# Fitting a minibinder to a helical face of a bacterial nitroreductase

A lone methionine, next to a tryptophan, sat at the middle of this site on the bacterial nitroreductase/dihydropteridine reductase. Around it lay a mostly helical surface, hydrophobic at the center, with charged residues toward either end. Every structure and outcome described here came from computational prediction, and nothing was measured in an assay.

Target sequence: MNLSRLIESGHFPKVYDPSRRIPEDIFDELLKFMYSIPTSVNAQSTHYLVASTPEARSRIADHIGEGFEFNVPKVRNASHVIVLATRETLSNEYLDELHAKELADGKFPNQALADQWKATVRMWIDLHRYDVKDLQHWMEKQTYLALGMSLMAAEELGINASPLEGFNSRTLDAELGLREKGFTVTVLLVLGYRDESDSYVKTPKSRLPMDRHFSFLK

Starting binder sequence: HGKQYDKVKEFVENNLEKIKELYEKSKGKGLSFIEQVVLEIDGTTYYVTAVRSKDGTFYVFIMVKSEEGAEFYRVTVKDDYSYVIENLDQ

Co-folded model of the target and the binder:
């Protein structure tokens, strides 16, 4: 990966070419990468719903929500759309499942360390759940880390990608049956190839001066 | 209450002096991990974490593990050293 190239040329496309599809082997590499993304306390609170077919993408587009119609073409014309959904909570049953898998995968040198980890994870999650009362927001931060890492992975694979916040989550959750499964839509990721008609790529990047962004601690 | 509430209450009562010490040591601090210890008493293991939360509340989180299984408790300690024990299992 060349950071200078990303700095100079990176834009999230506004227009996607509906005639171009991501090769399935390249898309599978992206999914393998996303599966590997770490989460705080290994909570694995992000769920990825993949919409590849025109029918699946249209279900998302048709339920994007009033006032967000400007995102419909991106959803329809992309090669793939990934719904990044977040768990509504972390049940005790789910946390037990995670711990059992960690044990089975050999993550701990002995049972005492495994038990200590279980206690630490539960304390951290319960602090968010009952004290700070930000469990959902904390998990959504994990989902946005996964989004950021996936945008970089797409660049490495030669795929164009755009994150979309312009949707009605209540409408999409209902159409996709996500709440019944314990999830809510956090962000959409459209993946494909920029259409040549997309003039936004010629727009200069605009940022405040560097000193508005960085301070150096003494 | 949980199945092991009486064990947790006894544990807290037997360690109240230490709990008061940690309370005072951390008083006036924001979010702080004060102490984490593991203690085994008569076949029961206590995984204990003392935390001062962001709003200044002092907690002792206890996972108690025995042949009856693992249960999770939160002890909230007030400034007069009174406390409330809550089972955190759903």
């Amino acid at each position: 990966m060349n950071l200078s190239r990303l700095i100079e040329s990176g834009h999230f496309p506004k227009v996607y070419d509906p005639s171009r599809r991501i090769p399935e082997d390249i898309f599978d590499e992206l999914l393998k990468f996303m599966y590997s993304i770490p989460t705080s306390v290994n909570a694995q609170s992000t769920h990825y719903l993949v919409a590849s077919t025109p029918e699946a993408r249209s279900r998302i587009a048709d339920h994007i929500g009033e006032g967000f119609e400007f995102n419909v073409p991106k959803v329809r014309n992309a090669s793939h759309v990934i719904v990044l959904a977040t768990r509504e909570t972390l049940s005790n049953e789910y946390l037990d499942e995670l711990h059992a898998k960690e044990l089975a995968d050999g993550k701990f040198p002995n049972q005492a360390l495994a038990d200590q980890w279980k206690a630490t994870v539960r304390m951290w999650i319960d602090l968010h759940r009952y004290d700070v009362k930000d469990l959902q927001h904390w998990m959504e931060k994990q989902t946005y880390l996964a989004l950021g890492m996936s945008l970089m992975a797409a660049e490495e694979l030669g795929i164009n990608a755009s994150p979309l916040e312009g949707f009605n989550s209540r409408t999409l959750d209902a159409e996709l049956g996500l709440r019944e499964k314990g999830f809510t839509v956090t962000v959409l990721l459209v993946l494909g190839y920029r259409d040549e008609s997309d003039s936004y790529v010629k727009t200069p990047k605009s940022r405040l001066p560097m000193d508005r962004h960085f301070s150096f601690l003494k | 209450h949980g199945k092991q509430y009486d064990k947790v209450k006894e544990f807290v009562e037997n360690n109240l002096e230490k709990i008061k010490e940690l309370y005072e040591k951390s008083k006036g601090k924001g979010l702080s991990f004060i102490e984490q210890v593991v203690l085994e008493i008569d076949g029961t293991t206590y995984y204990v974490t003392a935390v001062r939360s962001k709003d200044g509340t002092f907690y002792v989180f206890i996972m108690v593990k025995s042949e009856e299984g693992a249960e999770f408790y939160r002890v909230t300690v007030k400034d007069d050293y009174s406390y409330v024990i809550e089972n955190l299992d759903q």

The 90-residue binder laid its sheet against this surface. Its Phe33, Thr49 and Phe61 gathered around target Met123. Toward one end, binder Tyr47, Met63 and Lys65 met target Asp115, and toward the other, binder Tyr59 reached target Leu127 and Asp131.

All substitutions were in the binder, and any residue numbered above 90 belongs to the target. Each design was built on and compared with the template, meaning the best-ranked sequence at that point.

## 1. p.Lys65Glu and p.Gln90Phe

The first design combined p.Lys65Glu with p.Gln90Phe and ranked far worse than the starting template. Lys65 had formed a salt bridge with target Asp115, while Gln90 had only grazed Asn92. The variant could not be placed reliably, so its contacts were unknown. Repulsion between the new glutamate and Asp115 was a plausible cause, although neither substitution was tested alone.

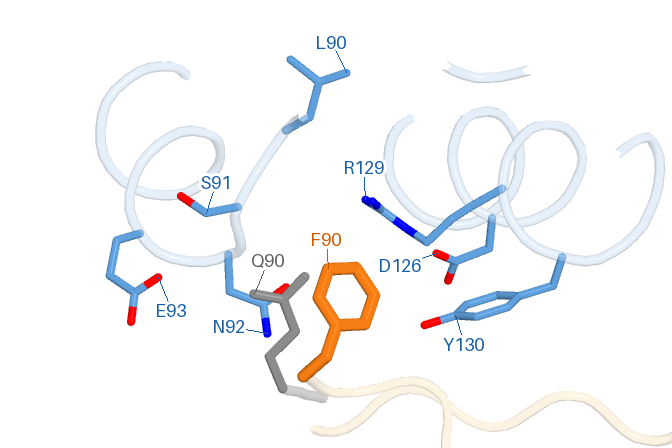
Binder p.Gln90Phe is shown with target Asn92, Arg129 and Tyr130, the old side chain in gray, the new one in orange and the target residues in blue. These views use one predicted model apiece and draw its polar contacts as dashes; the text goes by what most predictions agree on, which may be fewer bonds.

## 2. p.Ala70Glu

With p.Ala70Glu, predicted affinity was essentially unchanged, and the template was kept. Ala70, on strand 4, had made no consistent contact. The glutamate reached target Lys118 and formed a salt bridge, but it also approached Asp115, so attraction and repulsion may have cancelled.

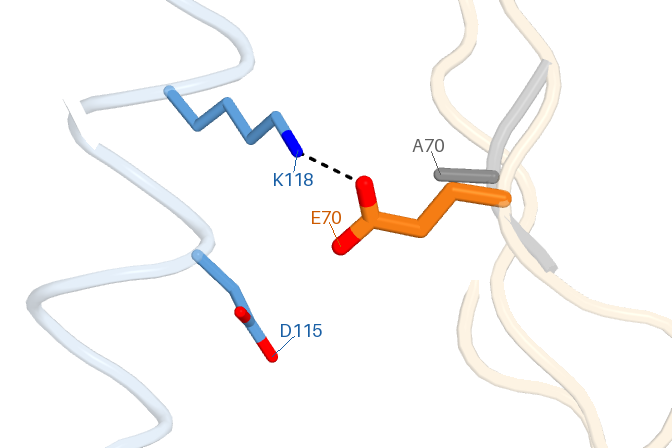
Binder p.Ala70Glu is shown with target Asp115 and Lys118.

## 3. p.Phe61Val and p.Leu88Ile

Together, p.Phe61Val and p.Leu88Ile were predicted to destabilize the complex and were dropped. Phe61 had covered target Met123 and Leu127, while Leu88 had rested against Asp126 and Tyr130, its backbone hydrogen-bonded to Arg122. No dependable binding geometry emerged for the variant. Valine was probably too small to cover the hydrophobic center, though the branched isoleucine could also have disturbed its loop.

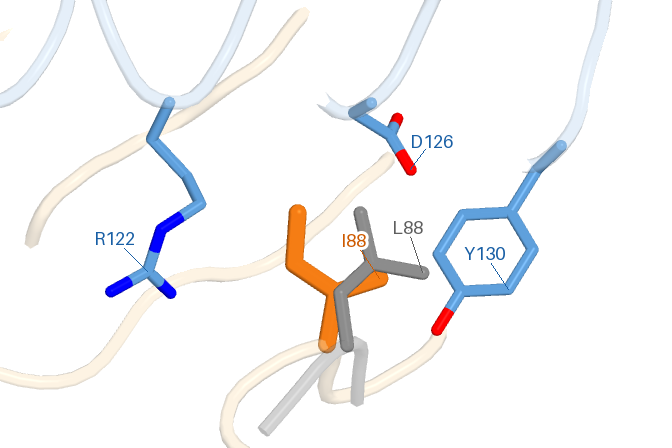
Binder p.Leu88Ile is shown with target Arg122, Asp126 and Tyr130.

## 4. p.Asp55Arg

The design carrying p.Asp55Arg ranked better and became the template. Asp55 had held a negative charge on a loop close to target Asp131, whereas arginine packed against that residue. Relief of repulsion was the simplest reading. Elsewhere, binder Arg74 gained a salt bridge to target Asp126, which Phe61 now touched as well, while Tyr47 lost contact with Ala119 and Leu88 with Tyr130.

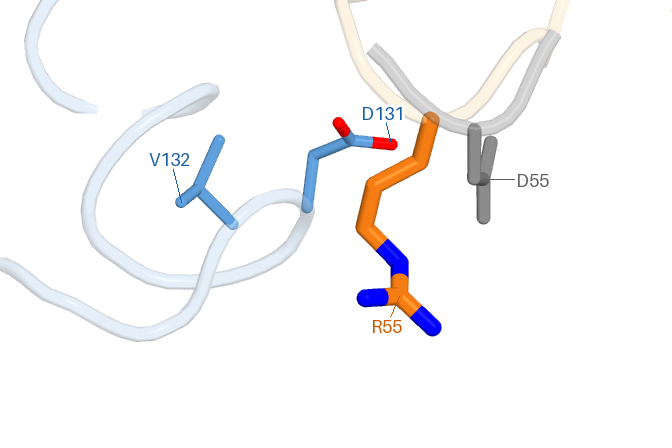
Binder p.Asp55Arg is shown with target Asp131 and Val132.

## 5. p.Asp89Pro

Introducing p.Asp89Pro lowered predicted affinity, so the aspartate stayed. Its salt bridge with target Arg122 gave way to backbone hydrogen bonds with Asn92 and Arg122, plus packing against Tyr130. The bridge from binder Arg74 to target Asp126 also disappeared. The new contacts apparently did not repay the lost charge pairing.

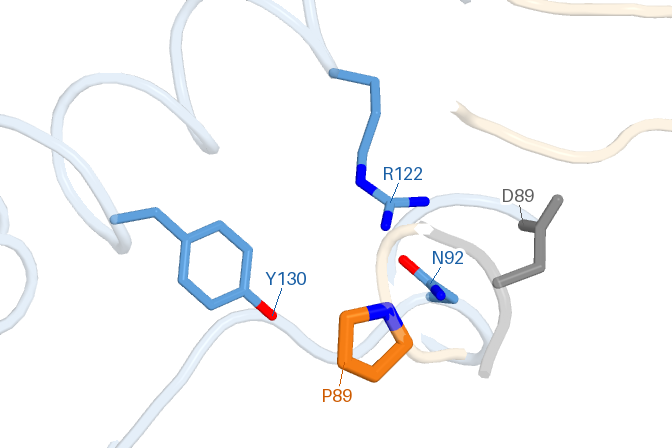
Binder p.Asp89Pro is shown with target Asn92, Arg122 and Tyr130.

## 6. p.Ser53Met and p.Tyr59Phe

The pair p.Ser53Met and p.Tyr59Phe ranked far below the template. The hydroxyls of Ser53 and Tyr59 had been hydrogen-bonded to target Asp131. Methionine lay against Leu127 instead, and phenylalanine preserved the ring's packing without its hydrogen bond. Binder Arg55 also left Asp131, and Thr49 left Met123. Covering a carboxylate while removing its polar partners was probably costly, but the cost could not be divided between the substitutions.

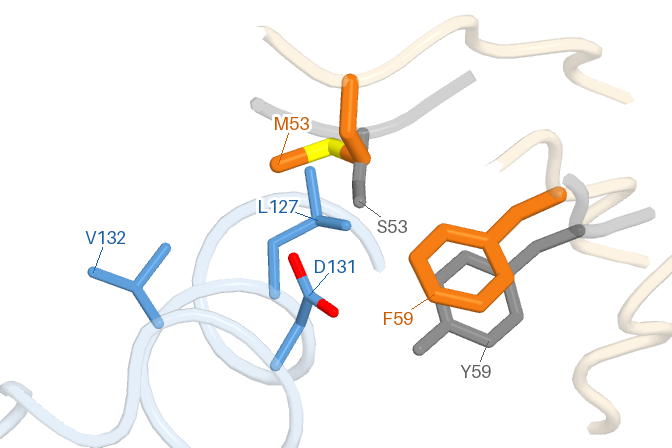
Binder p.Tyr59Phe and p.Ser53Met are shown with target Leu127, Asp131 and Val132.

## 7. p.Phe33Tyr

The p.Phe33Tyr design ranked about level with the template and was not carried forward. Phe33, on strand 1, had touched target Met123, whereas tyrosine made no persistent contact. That packing seemed dispensable, perhaps because binder Thr49 and Phe61 also covered the methionine.

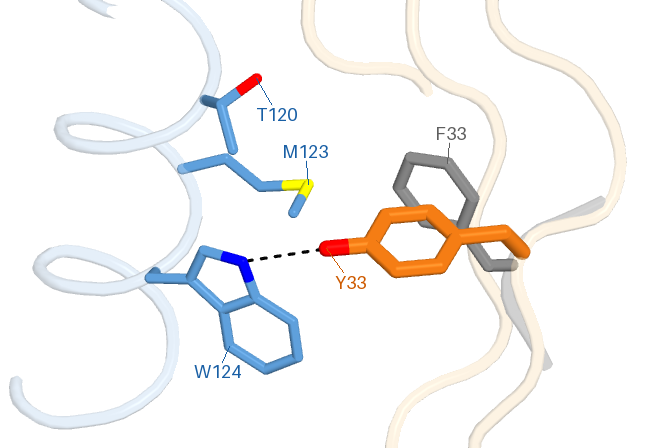
Binder p.Phe33Tyr is shown with target Thr120, Met123 and Trp124.

## 8. p.Met63Glu

The substitution p.Met63Glu was predicted to destabilize the complex severely. From strand 3, Met63 had lain across target Asp115, Lys118 and Ala119. The variant had no trustworthy placement, so any explanation rested on the template. There, a glutamate would have replaced nonpolar packing with a negative charge beside Asp115.

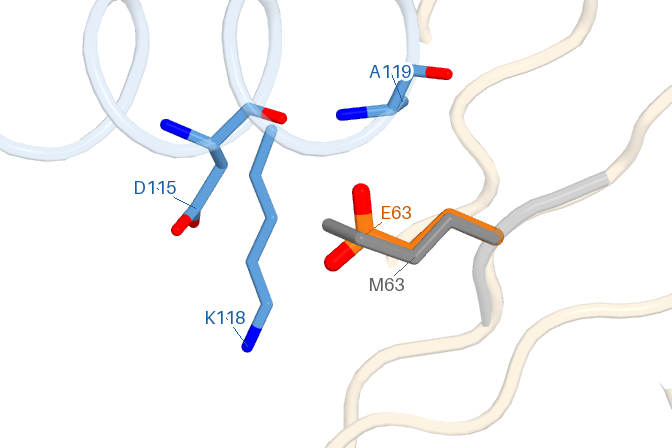
Binder p.Met63Glu, overlaid on the earlier design's pose, is shown with target Asp115, Lys118 and Ala119.

## 9. p.Tyr47Ser

Predicted affinity was lower with p.Tyr47Ser. The tyrosine on strand 2 had packed against target Asp115 and Gln116 and hydrogen-bonded to the aspartate. Serine scarcely reached Asp115 and Ala119, and the bridge from binder Arg74 to target Asp126 was lost too. The side chain seemed too short, but this design could not distinguish loss of the ring from loss of the hydrogen bond.

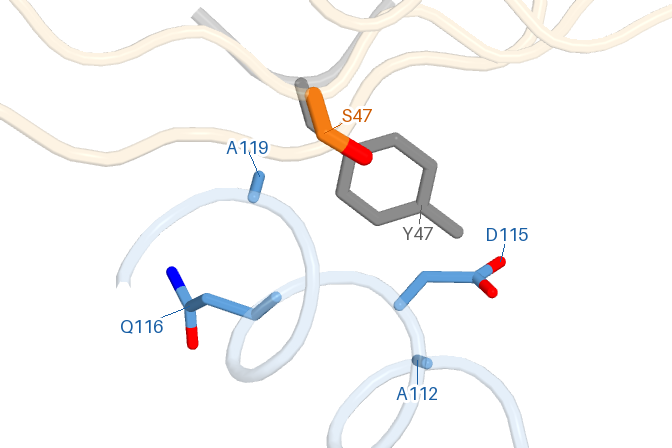
Binder p.Tyr47Ser is shown with target Asp115, Gln116 and Ala119.

## 10. p.Met63Arg

With p.Met63Arg, the design ranked far worse than the template. Arginine kept the methionine's contact with target Ala119 and formed a salt bridge to Asp115, but brought its charge close to Lys118. Since glutamate had also fared badly, this spot between opposite target charges appeared to suit a neutral, hydrophobic side chain.

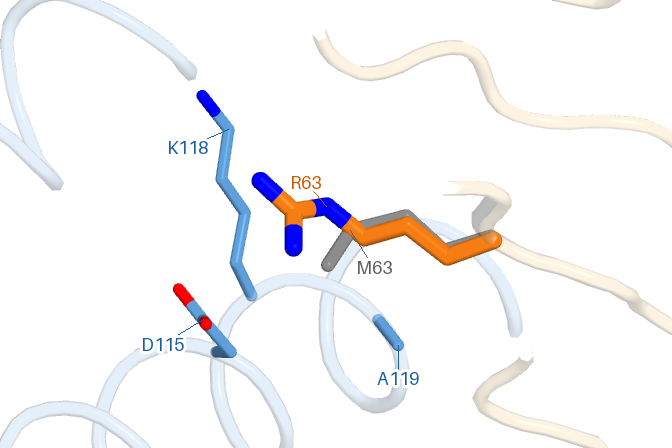
Binder p.Met63Arg is shown with target Asp115, Lys118 and Ala119.

## 11. p.Gln36Asn and p.Lys54Tyr

Combining p.Gln36Asn with p.Lys54Tyr gave lower predicted affinity, and neither was kept. Gln36 had packed against target Gln116 and hydrogen-bonded to Thr120. Asparagine, a methylene shorter, lost the bond and only brushed Gln116. Position 54 traded a glancing contact with Asp131 for packing on Val132. The shorter reach at position 36 was a likely cause, though the tyrosine could not be excluded.

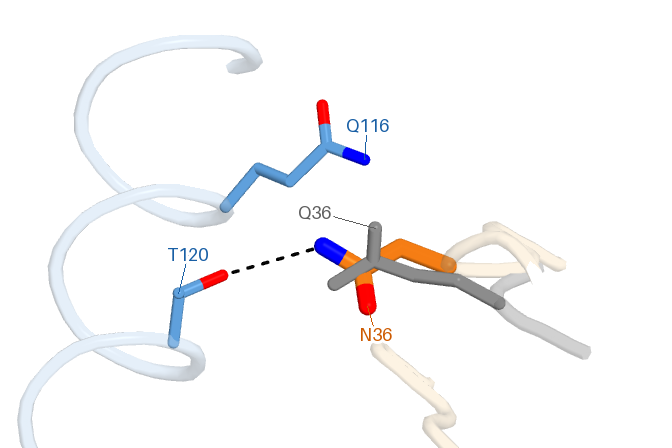
Binder p.Gln36Asn is shown with target Gln116 and Thr120.

## 12. p.Ala70Glu and p.Val84Thr

Together, p.Ala70Glu and p.Val84Thr were predicted to stabilize the complex, and both joined Arg55 in the template. Unlike alanine, Glu70 reached target Lys118, again forming a salt bridge near Asp115. Position 84, on strand 5, made no lasting target contact as either valine or threonine. The same glutamate contacts had brought no gain on the earlier template, so the contacts did not explain this result.

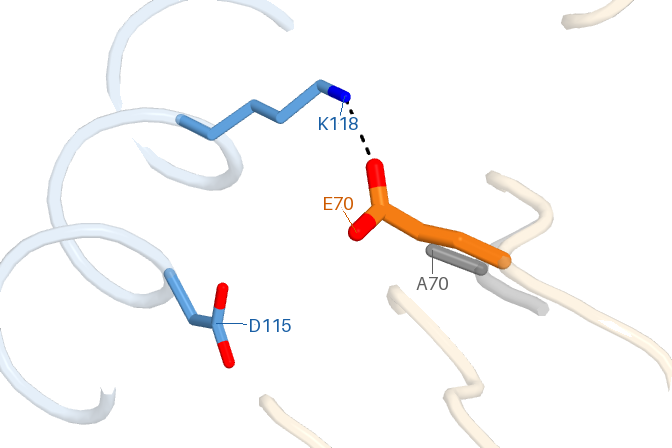
Binder p.Ala70Glu is shown with target Asp115 and Lys118.

## 13. p.Tyr59Lys and p.Phe72Lys

Predicted affinity fell sharply with p.Tyr59Lys and p.Phe72Lys. Tyr59 had covered target Leu127 and hydrogen-bonded to Asp131, while Phe72 had rested on Lys118 and Arg122. The variant's position on the target was uncertain. Losing the aromatic surfaces probably hurt, and a lysine at 72 would have faced positive charges, but these effects were not separated.

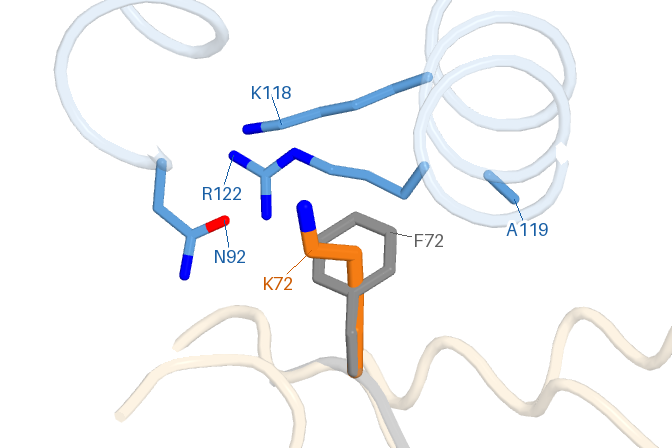
Binder p.Phe72Lys, overlaid on the earlier design's pose, is shown with target Lys118, Ala119 and Arg122.

## 14. p.Glu70Leu

The substitution p.Glu70Leu made no appreciable difference to the ranking, and Glu70 remained. Leucine kept the packing against target Lys118 while giving up both the salt bridge and the repulsion from Asp115. As in design 2, charge at this position seemed to bring little net benefit.

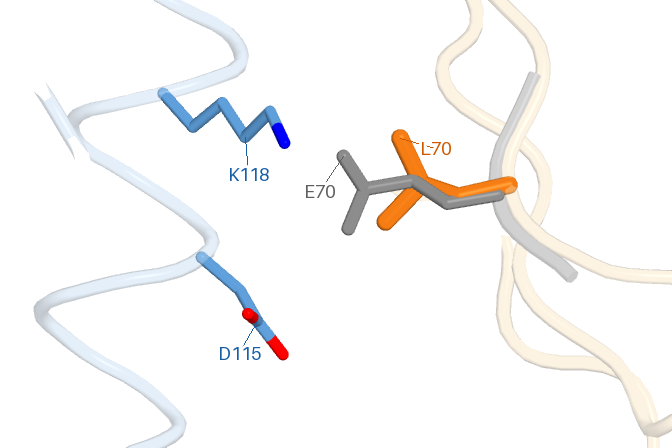
Binder p.Glu70Leu is shown with target Asp115 and Lys118.

## 15. p.Arg55Tyr and p.Arg74Phe

The design with p.Arg55Tyr and p.Arg74Phe ranked worse than the template. Tyr55 packed against target Asp131 and Val132 but lacked the arginine's hydrogen bond to the Asp131 backbone. Phe74 still touched Tyr130 but could not form the salt bridge to Asp126. The lost polar contacts may have outweighed gains nearby, with each substitution's share unknown.

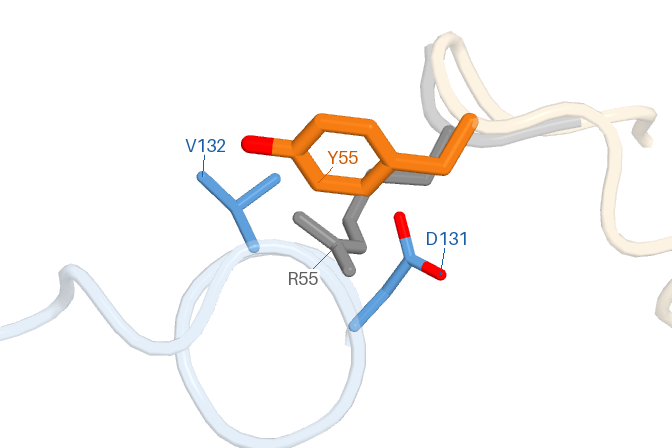
Binder p.Arg55Tyr is shown with target Asp131 and Val132.

## 16. p.Arg74His

On its own, p.Arg74His was predicted to destabilize the complex. Histidine retained the contact with target Tyr130 but lost both the packing and the salt bridge at Asp126. This single substitution suggested that leaving Asp126 without a polar partner carried a cost.

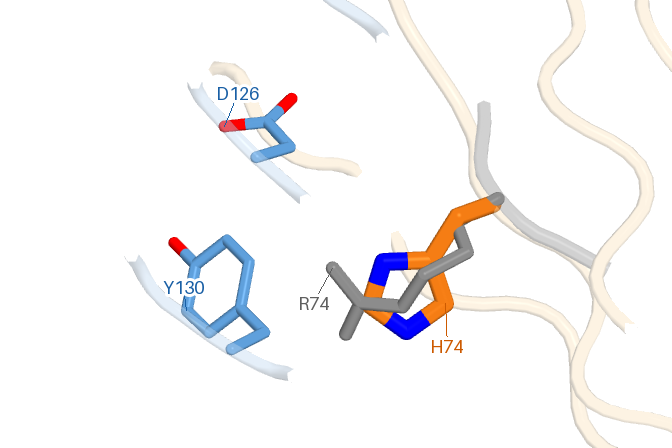
Binder p.Arg74His is shown with target Asp126 and Tyr130.

## 17. p.Tyr5Phe and p.Tyr47Phe

With p.Tyr5Phe and p.Tyr47Phe, predicted affinity held about steady, and the template stood. Position 5, on helix 1, had no regular target contact before or after. Phe47 lost the hydrogen bond to target Asp115 but still packed against it and Gln116. Set beside the serine variant, this implied that the ring mattered more than its hydroxyl.

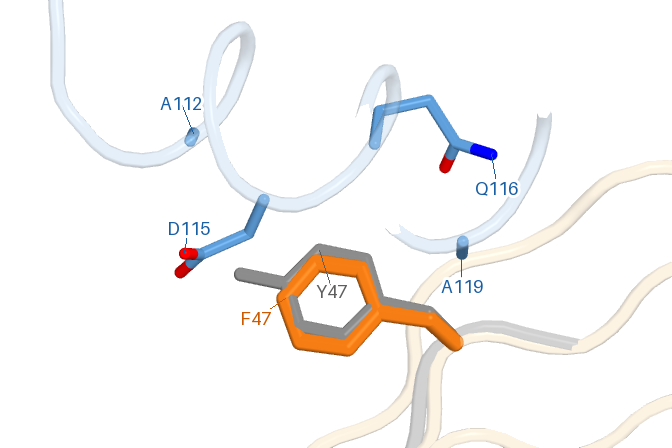
Binder p.Tyr47Phe is shown with target Asp115, Gln116 and Ala119.

## 18. p.Arg74Met and p.Leu88Thr

Combining p.Arg74Met with p.Leu88Thr gave higher predicted affinity, and both entered the template. Met74 kept the packing on target Tyr130 and gave up the bridge to Asp126. However, Thr88 hydrogen-bonded to that aspartate, which leucine had merely touched, and also packed against Tyr130. Binder Asp89 and Gln90 gained hydrogen bonds to target Asn92. Threonine may have taken over as the partner of Asp126, which would explain why Arg74 was replaceable here, although only the pair was tested.

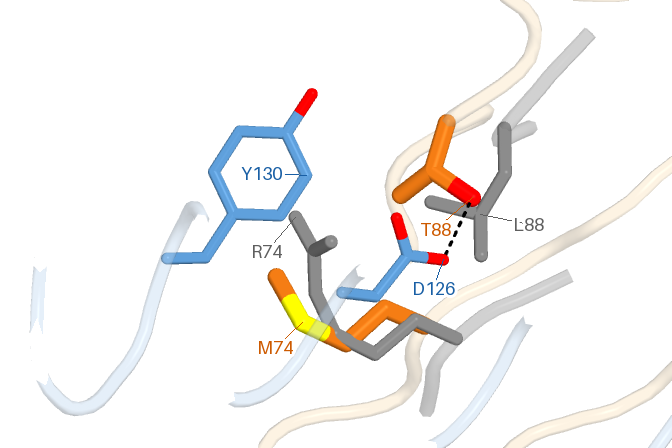
Binder p.Leu88Thr and p.Arg74Met are shown with target Asp126 and Tyr130.

## The final complex

Design 18 was the best overall and ranked far better than the start, with a confidently predicted interface. It carried p.Asp55Arg, p.Ala70Glu, p.Arg74Met, p.Val84Thr and p.Leu88Thr.

Final binder sequence: HGKQYDKVKEFVENNLEKIKELYEKSKGKGLSFIEQVVLEIDGTTYYVTAVRSKRGTFYVFIMVKSEEGEEFYMVTVKDDYSYTIENTDQ

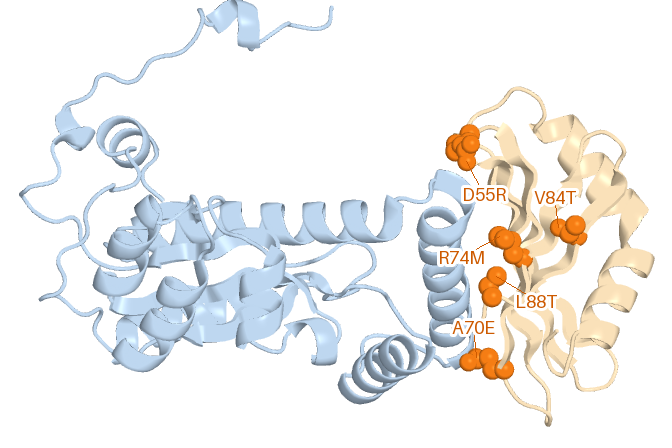
The whole final complex is shown with the target in pale blue, the binder in pale orange and the side chains that differ from the start as orange spheres.

## What this target wanted from a binder

The predictions favored large, neutral side chains along the binder's sheet: methionine at 63 over target Ala119, and an aromatic ring at 47 against Asp115. Paired substitutions gave less direct support for Phe61 over target Met123 and Leu127, Phe72 against Lys118 and Arg122, and a glutamine at 36 long enough to reach Thr120.

They also favored polar partners for the target's aspartates. Binder Lys65 met Asp115, while the hydroxyls of Ser53 and Tyr59, together with Arg55, surrounded Asp131. Target Asp126 was served either by Arg74 or by Thr88 alongside Met74. Binder positions 33 and 70 tolerated the alternatives tried.

The predictions disfavored a charge of either sign at 63, an acid at 55 and probably at 65, a small side chain at 47, and proline at 89. They also argued against giving up polar contacts with target Asp126 or Asp131 for packing alone.